# A helical minibinder against the MPN domain of llmg_1515

The target is the MPN domain of UPF0758 protein llmg_1515 from Lactococcus lactis subsp. cremoris: QVLSSKEYGMSLAFEMQNFEQEHLTATYLDGQNQIIEKKTIFIGAFNHATASPREILYHAVKNLSVGLLVAHNHPSGNLQPSQADKIFTKKIKNACDNIGINFIDHIIVGAGNYYSFRERDSN

The starting binder has 65 residues: NAYIRRRLRQAQAILARAEEGYEQHTEERRRLGGRAGADLIRWIEDLAFLMPRLRRRIARLRRML

Co-folded model of the target and the binder:
């Protein structure tokens, strides 16, 4: 169950701490915020401009999830979102809003810590 | 069979929103013509990709009732 960006973000930071490349993952949630499925969407030199909502939402359709959280690691440890990260976040949030899937958060992890778009947007 | 009915309701709601969005965005694309941006065109294509798959999931759920 995903209850907070802090708790889940720290869990992801631990899981991804040894990754030498960027991994973009999607966590698919039911109406009780239980994880239905966690998928690795892309591995490698991540170009957020080429990441398509189609692939991410395809899995949501397959497992009939109603909540979505995306996450990726920065091997450098720098948690600051890039411009591409910000553009991708807006794009996926808008896509979710258009079809009624609850976009929970975009979490960036690195150096044993996390950054949450939701936490920064709410204050 | 409350679980299946809940999943069906959720899937139907997503499809309805996708169909509404497809209609609205397709009309906007027509209005803009050559001025339509790449993001709008790609989203229309994404909806066209997702809707048949969602219909198949809905059909499967209905057969389980």
């Amino acid at each position: 169950q995903v209850l907070s960006s802090k708790e889940y973000g720290m869990s992801l930071a631990f899981e991804m701490q040894n990754f030498e490349q960027e991994h973009l993952t999607a966590t698919y949630l039911d109406g009780q915020n239980q994880i239905i499925e966690k998928k690795t969407i892309f591995i490698g030199a991540f170009n957020h401009a080429t990441a398509s909502p189609r692939e991410i939402l395809y899995h949501a359709v397959k497992n009939l999830s109603v909540g979505l959280l995306v996450a990726h690691n920065h091997p450098s440890g720098n948690l600051q979102p890039s411009q591409a990260d910000k553009i991708f976040t807006k794009k996926i949030k808008n896509a979710c809003d258009n079809i009624g899937i609850n976009f929970i958060d975009h979490i960036i992890v690195g150096a044993g810590n996390y950054y949450s778009f939701r936490e920064r947007d709410s204050n | 069979n409350a679980y299946i009915r809940r999943r069906l309701r959720q899937a139907q709601a997503i499809l309805a929103r996708a169909e509404e969005g497809y209609e609205q965005h397709t009309e906007e694309r027509r209005r803009l013509g050559g001025r339509a941006g790449a993001d709008l065109i790609r989203w229309i294509e994404d909806l066209a990709f997702l809707m048949p798959r969602l219909r198949r999931r809905i059909a499967r759920l209905r057969r389980m009732l």

The site spans two helical stretches of the target and their adjoining loops. One presents Arg54, Leu57, Tyr58 and Val61, followed by Leu64; the other presents Lys91, Ala95, Asp97, Asn98 and Ile99. The binder lays two helices across this surface. All structures and binding effects here are predicted from modelled interfaces, and none is measured.

## Polar contacts around the site

Step 1 applies H25F/D46L to the starting design. Binder His25 hydrogen-bonds to target Asn98, while binder Asp46 lies against target Arg54 in a salt bridge. The predicted binding call is a large loss. The variant has no reliable modelled position on the target. Leucine cannot answer the charge of Arg54, a plausible cost, although this pair alone cannot assign blame.

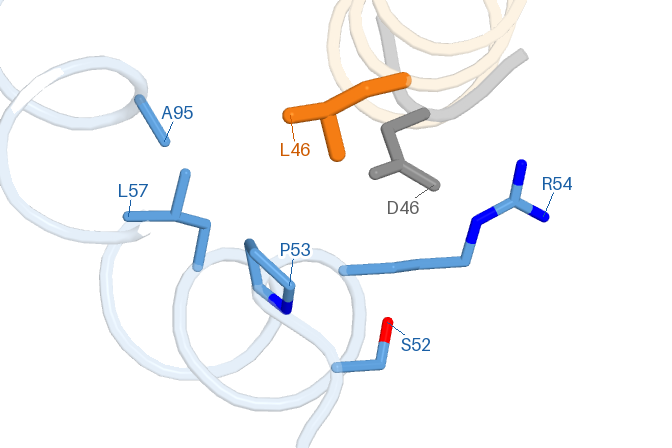
D46L beside target Ser52, Arg54 and Leu57, with the old side chain gray, the new one orange and target residues blue. These views use one predicted model apiece and draw its polar contacts as dashes; the text follows the consensus of the predictions, so the two can differ.

Step 2 tries H25F/R57I. His25 again gives up its bond to target Asn98; binder Arg57 bonds to the backbone of target Lys62 and leans on Leu64. The expectation is that the pair strengthens binding, and it becomes the running best. Phe25 rests against Asn98 and Ile57 against target Val61. Binder Ala11 now reaches target Leu64, while binder Gln10 and Leu61 lose contacts. Added nonpolar contact may explain the gain, but neither change can claim it alone. Since H25F is accommodated here, D46L is the likelier liability in step 1.

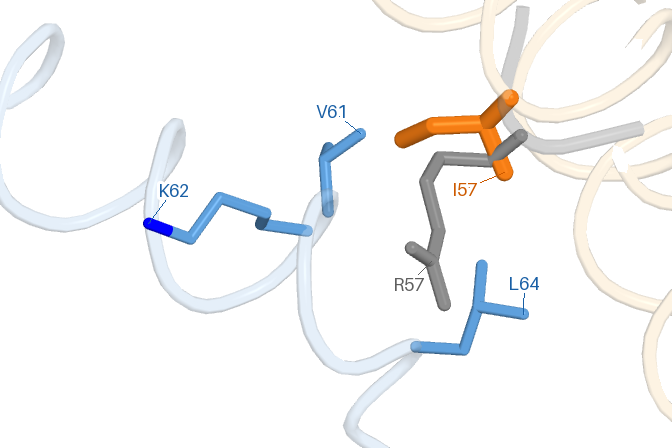
R57I near target Val61, Lys62 and Leu64.

Step 3 builds A18Y/E45Q from the running best. Binder Ala18 only grazes target Ile99, as binder Glu45 does target Arg54. The variant is predicted to be much the weaker binder, and no dependable complex emerges. Tyrosine may crowd a space suited to alanine, or neutralizing Glu45 may remove a longer-range attraction to Arg54.

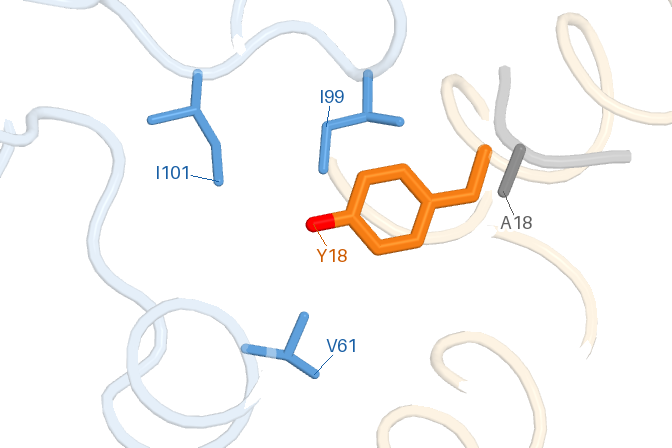
A18Y near target Val61, Ile99 and Ile101.

## Basic side chains near target Arg54 and Tyr58

Step 4 makes R42K, where binder Arg42 brushes target Ser52. Introduced into the binder, it gives a predicted affinity that is about conserved, and the running best stands. Lys42 hydrogen-bonds to Ser52 but holds its positive charge close to target Arg54, so the benefit and the repulsion may cancel.

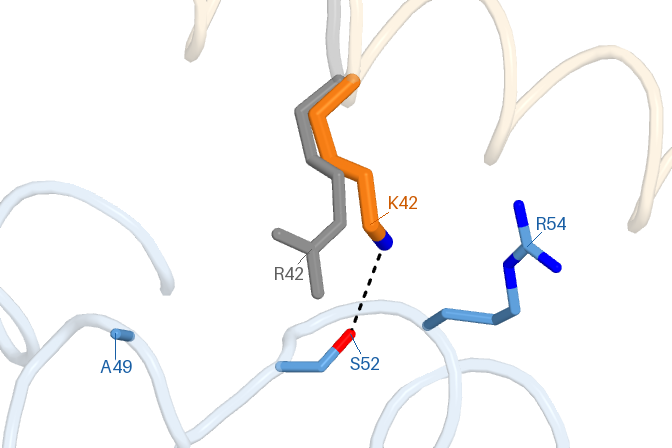
R42K with target Ala49, Ser52 and Arg54.

Step 5 makes the same exchange, R53K, where binder Arg53 lies against target Tyr58. The change appears to leave predicted affinity lower. Lysine still meets Tyr58, so the contacts alone offer no explanation. Arginine's flat, charged guanidinium group may suit the aromatic ring better than a compact amine does.

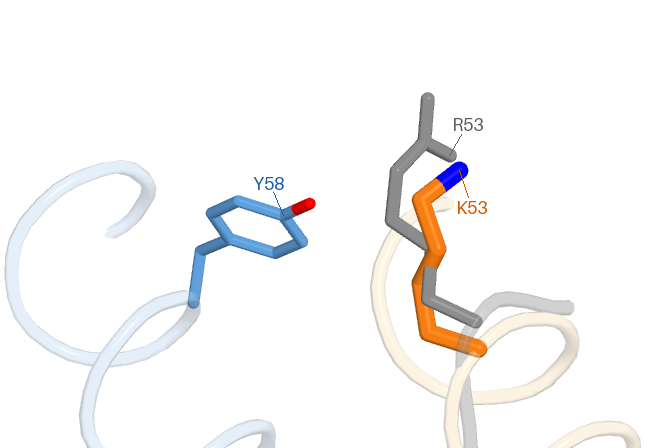
R53K beside target Tyr58.

## The helix end at target Asp97 and the Leu64 loop

Step 6 combines R17W/D39N. Binder Arg17 bonds to the backbone of target Asp97 and lies over Ile99 and Gly100; binder Asp39 forms a salt bridge with target Lys91. The computed binding call is a heavy loss, with no convincing placement of the binder. A rigid indole may fit poorly where a flexible chain lay, and asparagine gives up the charge pairing; either could matter.

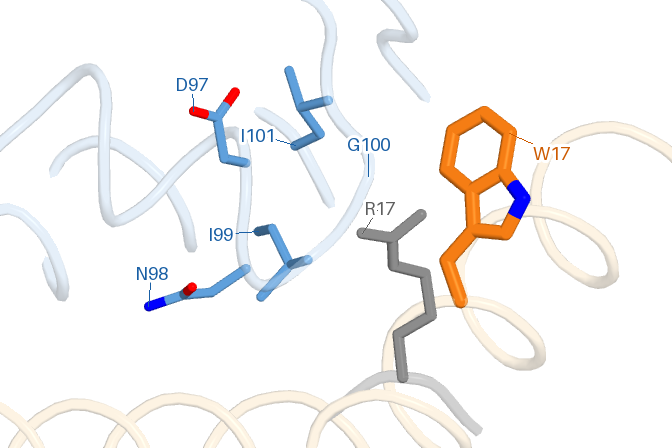
R17W beside target Asp97, Asn98, Ile99 and Gly100.

Step 7 alters binder Arg17 alone, with R17K, at the same contacts to target Asp97, Ile99 and Gly100. The expectation is that binding is essentially unchanged, and arginine stays. Lysine loses the backbone hydrogen bond but still covers Ile99 and Gly100. That bond therefore seems dispensable when a long, flexible, positive side chain remains.

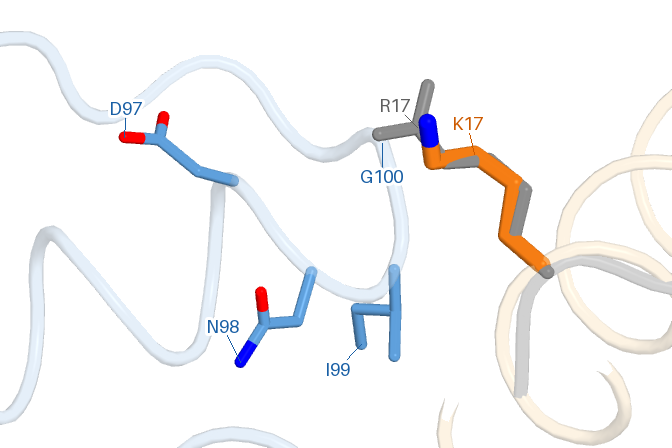
R17K near target Asp97, Ile99 and Gly100.

Step 8 builds R7W/D39E from the running best. Binder Arg7 bonds to the backbone of target Asn63 and touches Leu64, while binder Asp39 pairs with target Lys91. The variant is modelled as a far weaker binder. Trp7 keeps only the Leu64 contact, and Glu39 leaves Lys91 to skim target Asn94. Binder Ala11 also loses Leu64, and binder Arg42 comes near the like charge of Lys91. The cost may lie in these combined disturbances, which cannot be divided between the changes.

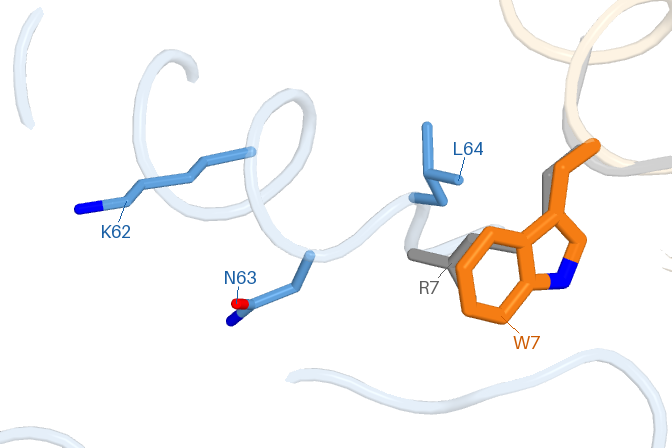
R7W near target Lys62, Asn63 and Leu64.

## The nonpolar face and its borders

Step 9 is W43L. Binder Trp43 spans both target helices, touching Leu57, Ala95, Asn98 and Ile99. Introduced into the binder, the change compromises predicted affinity. Leucine reaches only Asn98, apparently surrendering the indole's broad coverage with no polar bond to compensate.

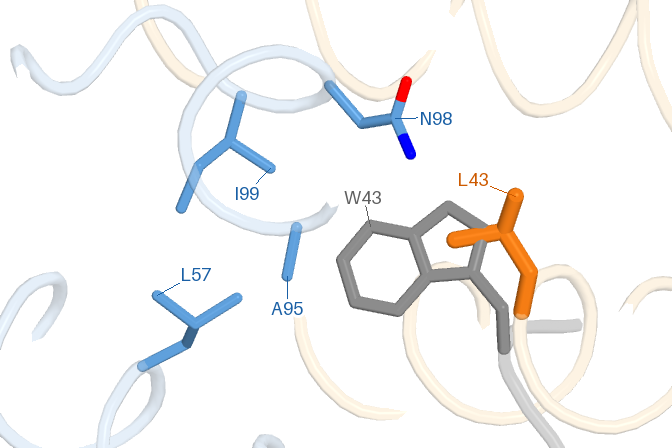
W43L among target Leu57, Ala95, Asn98 and Ile99.

Step 10 is L61I, at a binder residue now in only glancing contact with target Leu64. It seems to leave predicted affinity about where it was, and is not adopted. Isoleucine makes the same marginal contact, so the branching probably matters little here.

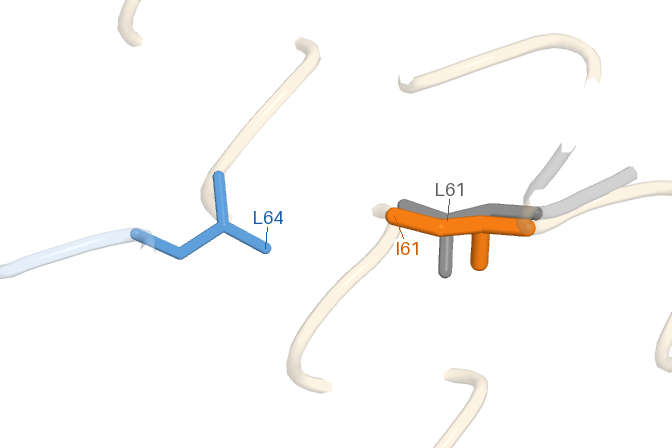
L61I beside target Leu64.

Step 11 joins E45R/L54Q. Binder Glu45 sits at the fringe of target Arg54, and binder Leu54 nestles against target Val61. The predicted binding call is a severe loss, and the complex cannot be modelled with confidence. Charge reversal near Arg54 and a polar amide against valine are both plausible causes. This step and step 3 both remove Glu45's charge, though neither isolates it.

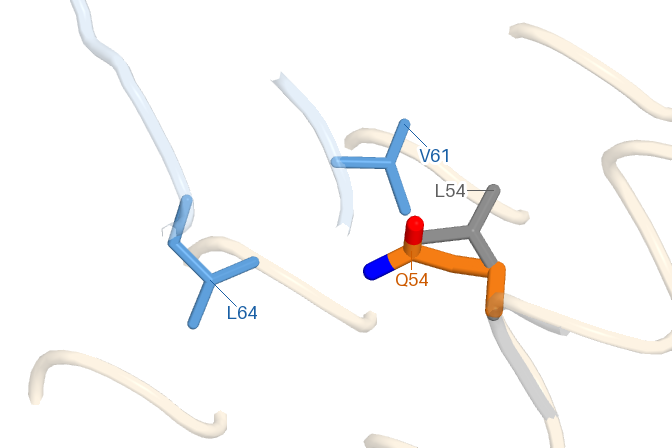
L54Q near target Val61 and Leu64, with the variant laid onto the earlier design's pose.

Step 12 tries W43Q, again replacing the binder indole that covers target Leu57, Ala95, Asn98 and Ile99. Binding is expected to stay about the same, and Trp43 is retained. Gln43 hydrogen-bonds to Asn98 and binder Leu50 gains target Ile99, while the salt bridge from binder Asp39 to target Lys91 disappears. The new contacts may repay the losses, as leucine at position 43 could not. The salt bridge also appears not to be essential by itself.

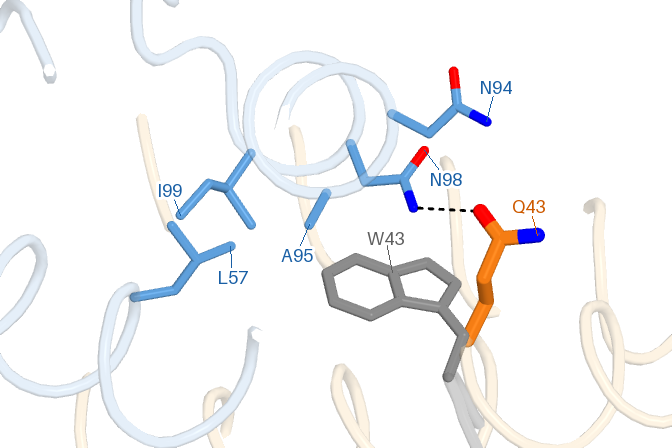
W43Q among target Leu57, Asn94, Ala95, Asn98 and Ile99.

Step 13 builds F25Y/R53Y from the running best, in which binder Phe25 touches target Asn98 and binder Arg53 touches target Tyr58. The variant is computed to be the weaker binder. Yet Tyr25 adds a hydrogen bond to Asn98, and Tyr53 extends from Tyr58 to target Val61 and Lys62. These richer contacts do not explain the decline. Losing the guanidinium at position 53 would fit step 5, but F25Y may contribute.

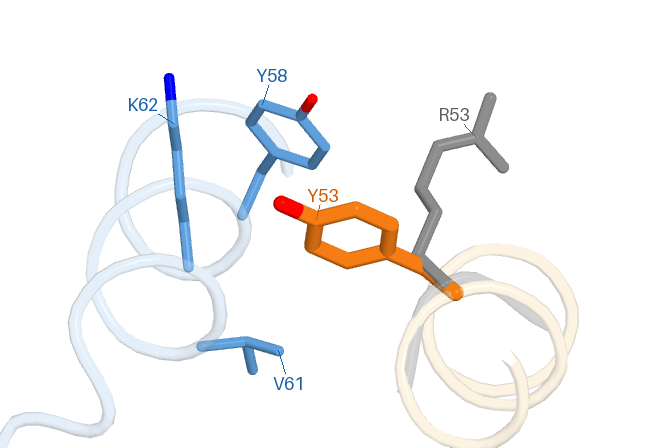
R53Y with target Tyr58, Val61 and Lys62.

## Around target Gly100 and the flanking helices

Step 14 is A13K, at a binder alanine with no consistent target contact. Introduced into the binder, it improves predicted affinity, and the variant becomes the running best. Lys13 only just reaches target Gly100, but binder Ile14 gains target Ile101 and binder Ile57 gains target Leu64. The benefit may thus be indirect, through a small adjustment in how the helices sit.

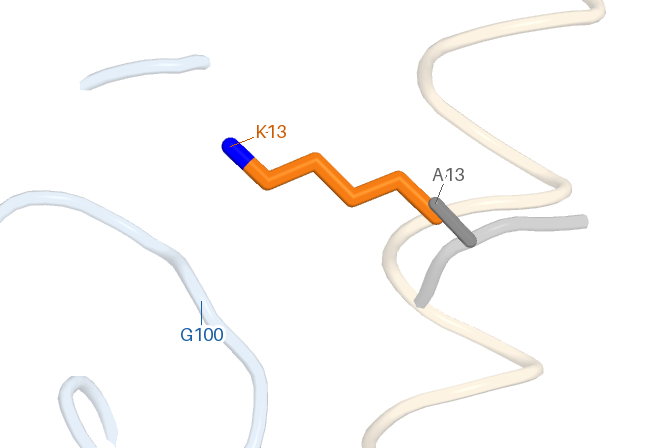
A13K near target Gly100.

Step 15 pairs A11T/R42Q. Binder Ala11 touches target Leu64; binder Arg42 now bonds to target Ser52, close to the like charge of Arg54. The pair appears to leave predicted affinity lower. Thr11 scarcely meets target Val61, and Gln42 relieves the repulsion but loses the hydrogen bond. Binder Ile14 gains target Val61 and binder Arg17 gains contacts at target Asn98 and Gly100, yet both nonpolar contacts acquired in step 14 vanish. Either change might be shifting the helices.

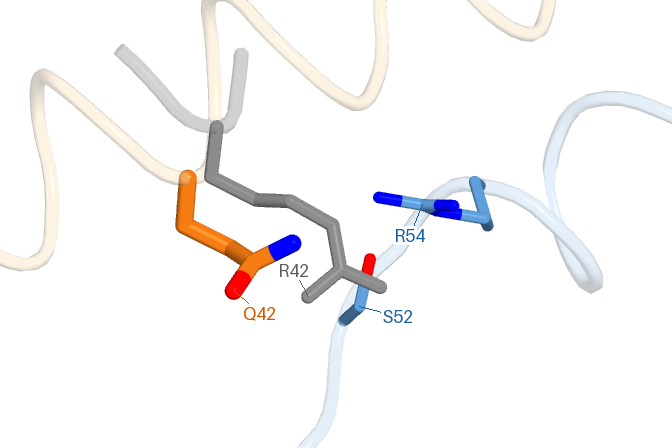
R42Q beside target Ser52 and Arg54.

Step 16 applies R17L/L50V. Binder Arg17 bonds to the backbone of target Asp97 and touches Asn98 and Ile99; binder Leu50 lies against target Leu57 and Tyr58. The predicted binding call is a loss. Leu17 retains only Ile99, and Val50 meets target Val61 instead. Binder Ile14 trades target Ile99 and Ile101 for Leu64, and the salt bridge to target Lys91 breaks. Shortening both side chains seems to rearrange the interface, and new contacts by binder Trp43 and Asp46 do not make up the difference.

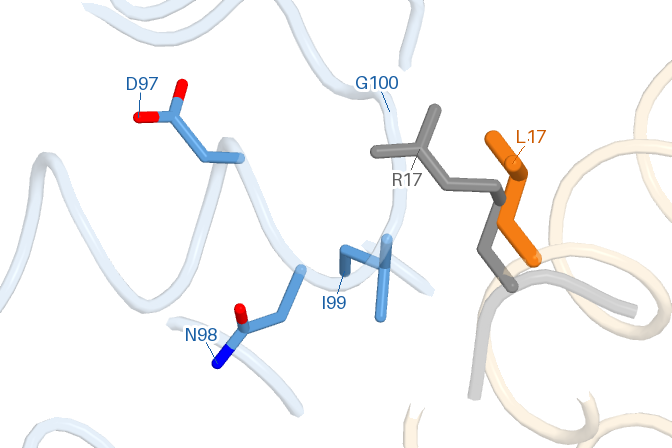
R17L near target Asp97, Asn98, Ile99 and Gly100.

## What the target asks of a binder

The best design overall carries A13K/H25F/R57I. It has a confidently modelled interface and is predicted to bind far better than the starting design: NAYIRRRLRQAQKILARAEEGYEQFTEERRRLGGRAGADLIRWIEDLAFLMPRLRRIIARLRRML

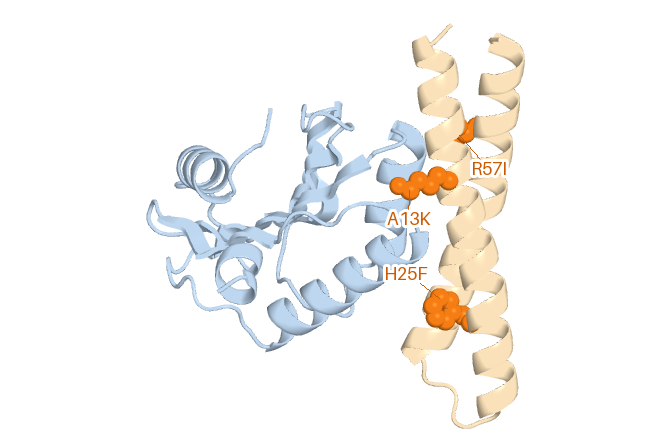
The whole final complex, with the target pale blue, the binder pale orange and side chains that differ from the start as orange spheres.

The predictions favor nonpolar coverage of the target's Leu57, Val61, Leu64, Ile99 and Ile101, supplied by binder Ala11, Ile14, Trp43, Leu50, Leu54 and Ile57. Binder Phe49 lies against target Arg54 and Tyr58, and Phe25 against target Asn98; Phe25 and Ile57 are supported as a pair. Position 43 suits a broad indole or a hydrogen-bonding glutamine better than leucine.

Around this face, they favor arginine at binder position 53 against target Tyr58, arginine or lysine at 17 and 42, and lysine over alanine at 13. They also favor keeping binder Asp46 and Glu45 near target Arg54, Asp39 near target Lys91, and Arg7 by the Leu64 loop, although these preferences rest on paired changes.

With the same caveat, they argue against bulky aromatics at binder positions 7, 17 and 18, a shorter side chain at 50, a polar one at 54, and removing negative charge near target Arg54. An extra contact or hydrogen bond does not by itself ensure better predicted binding.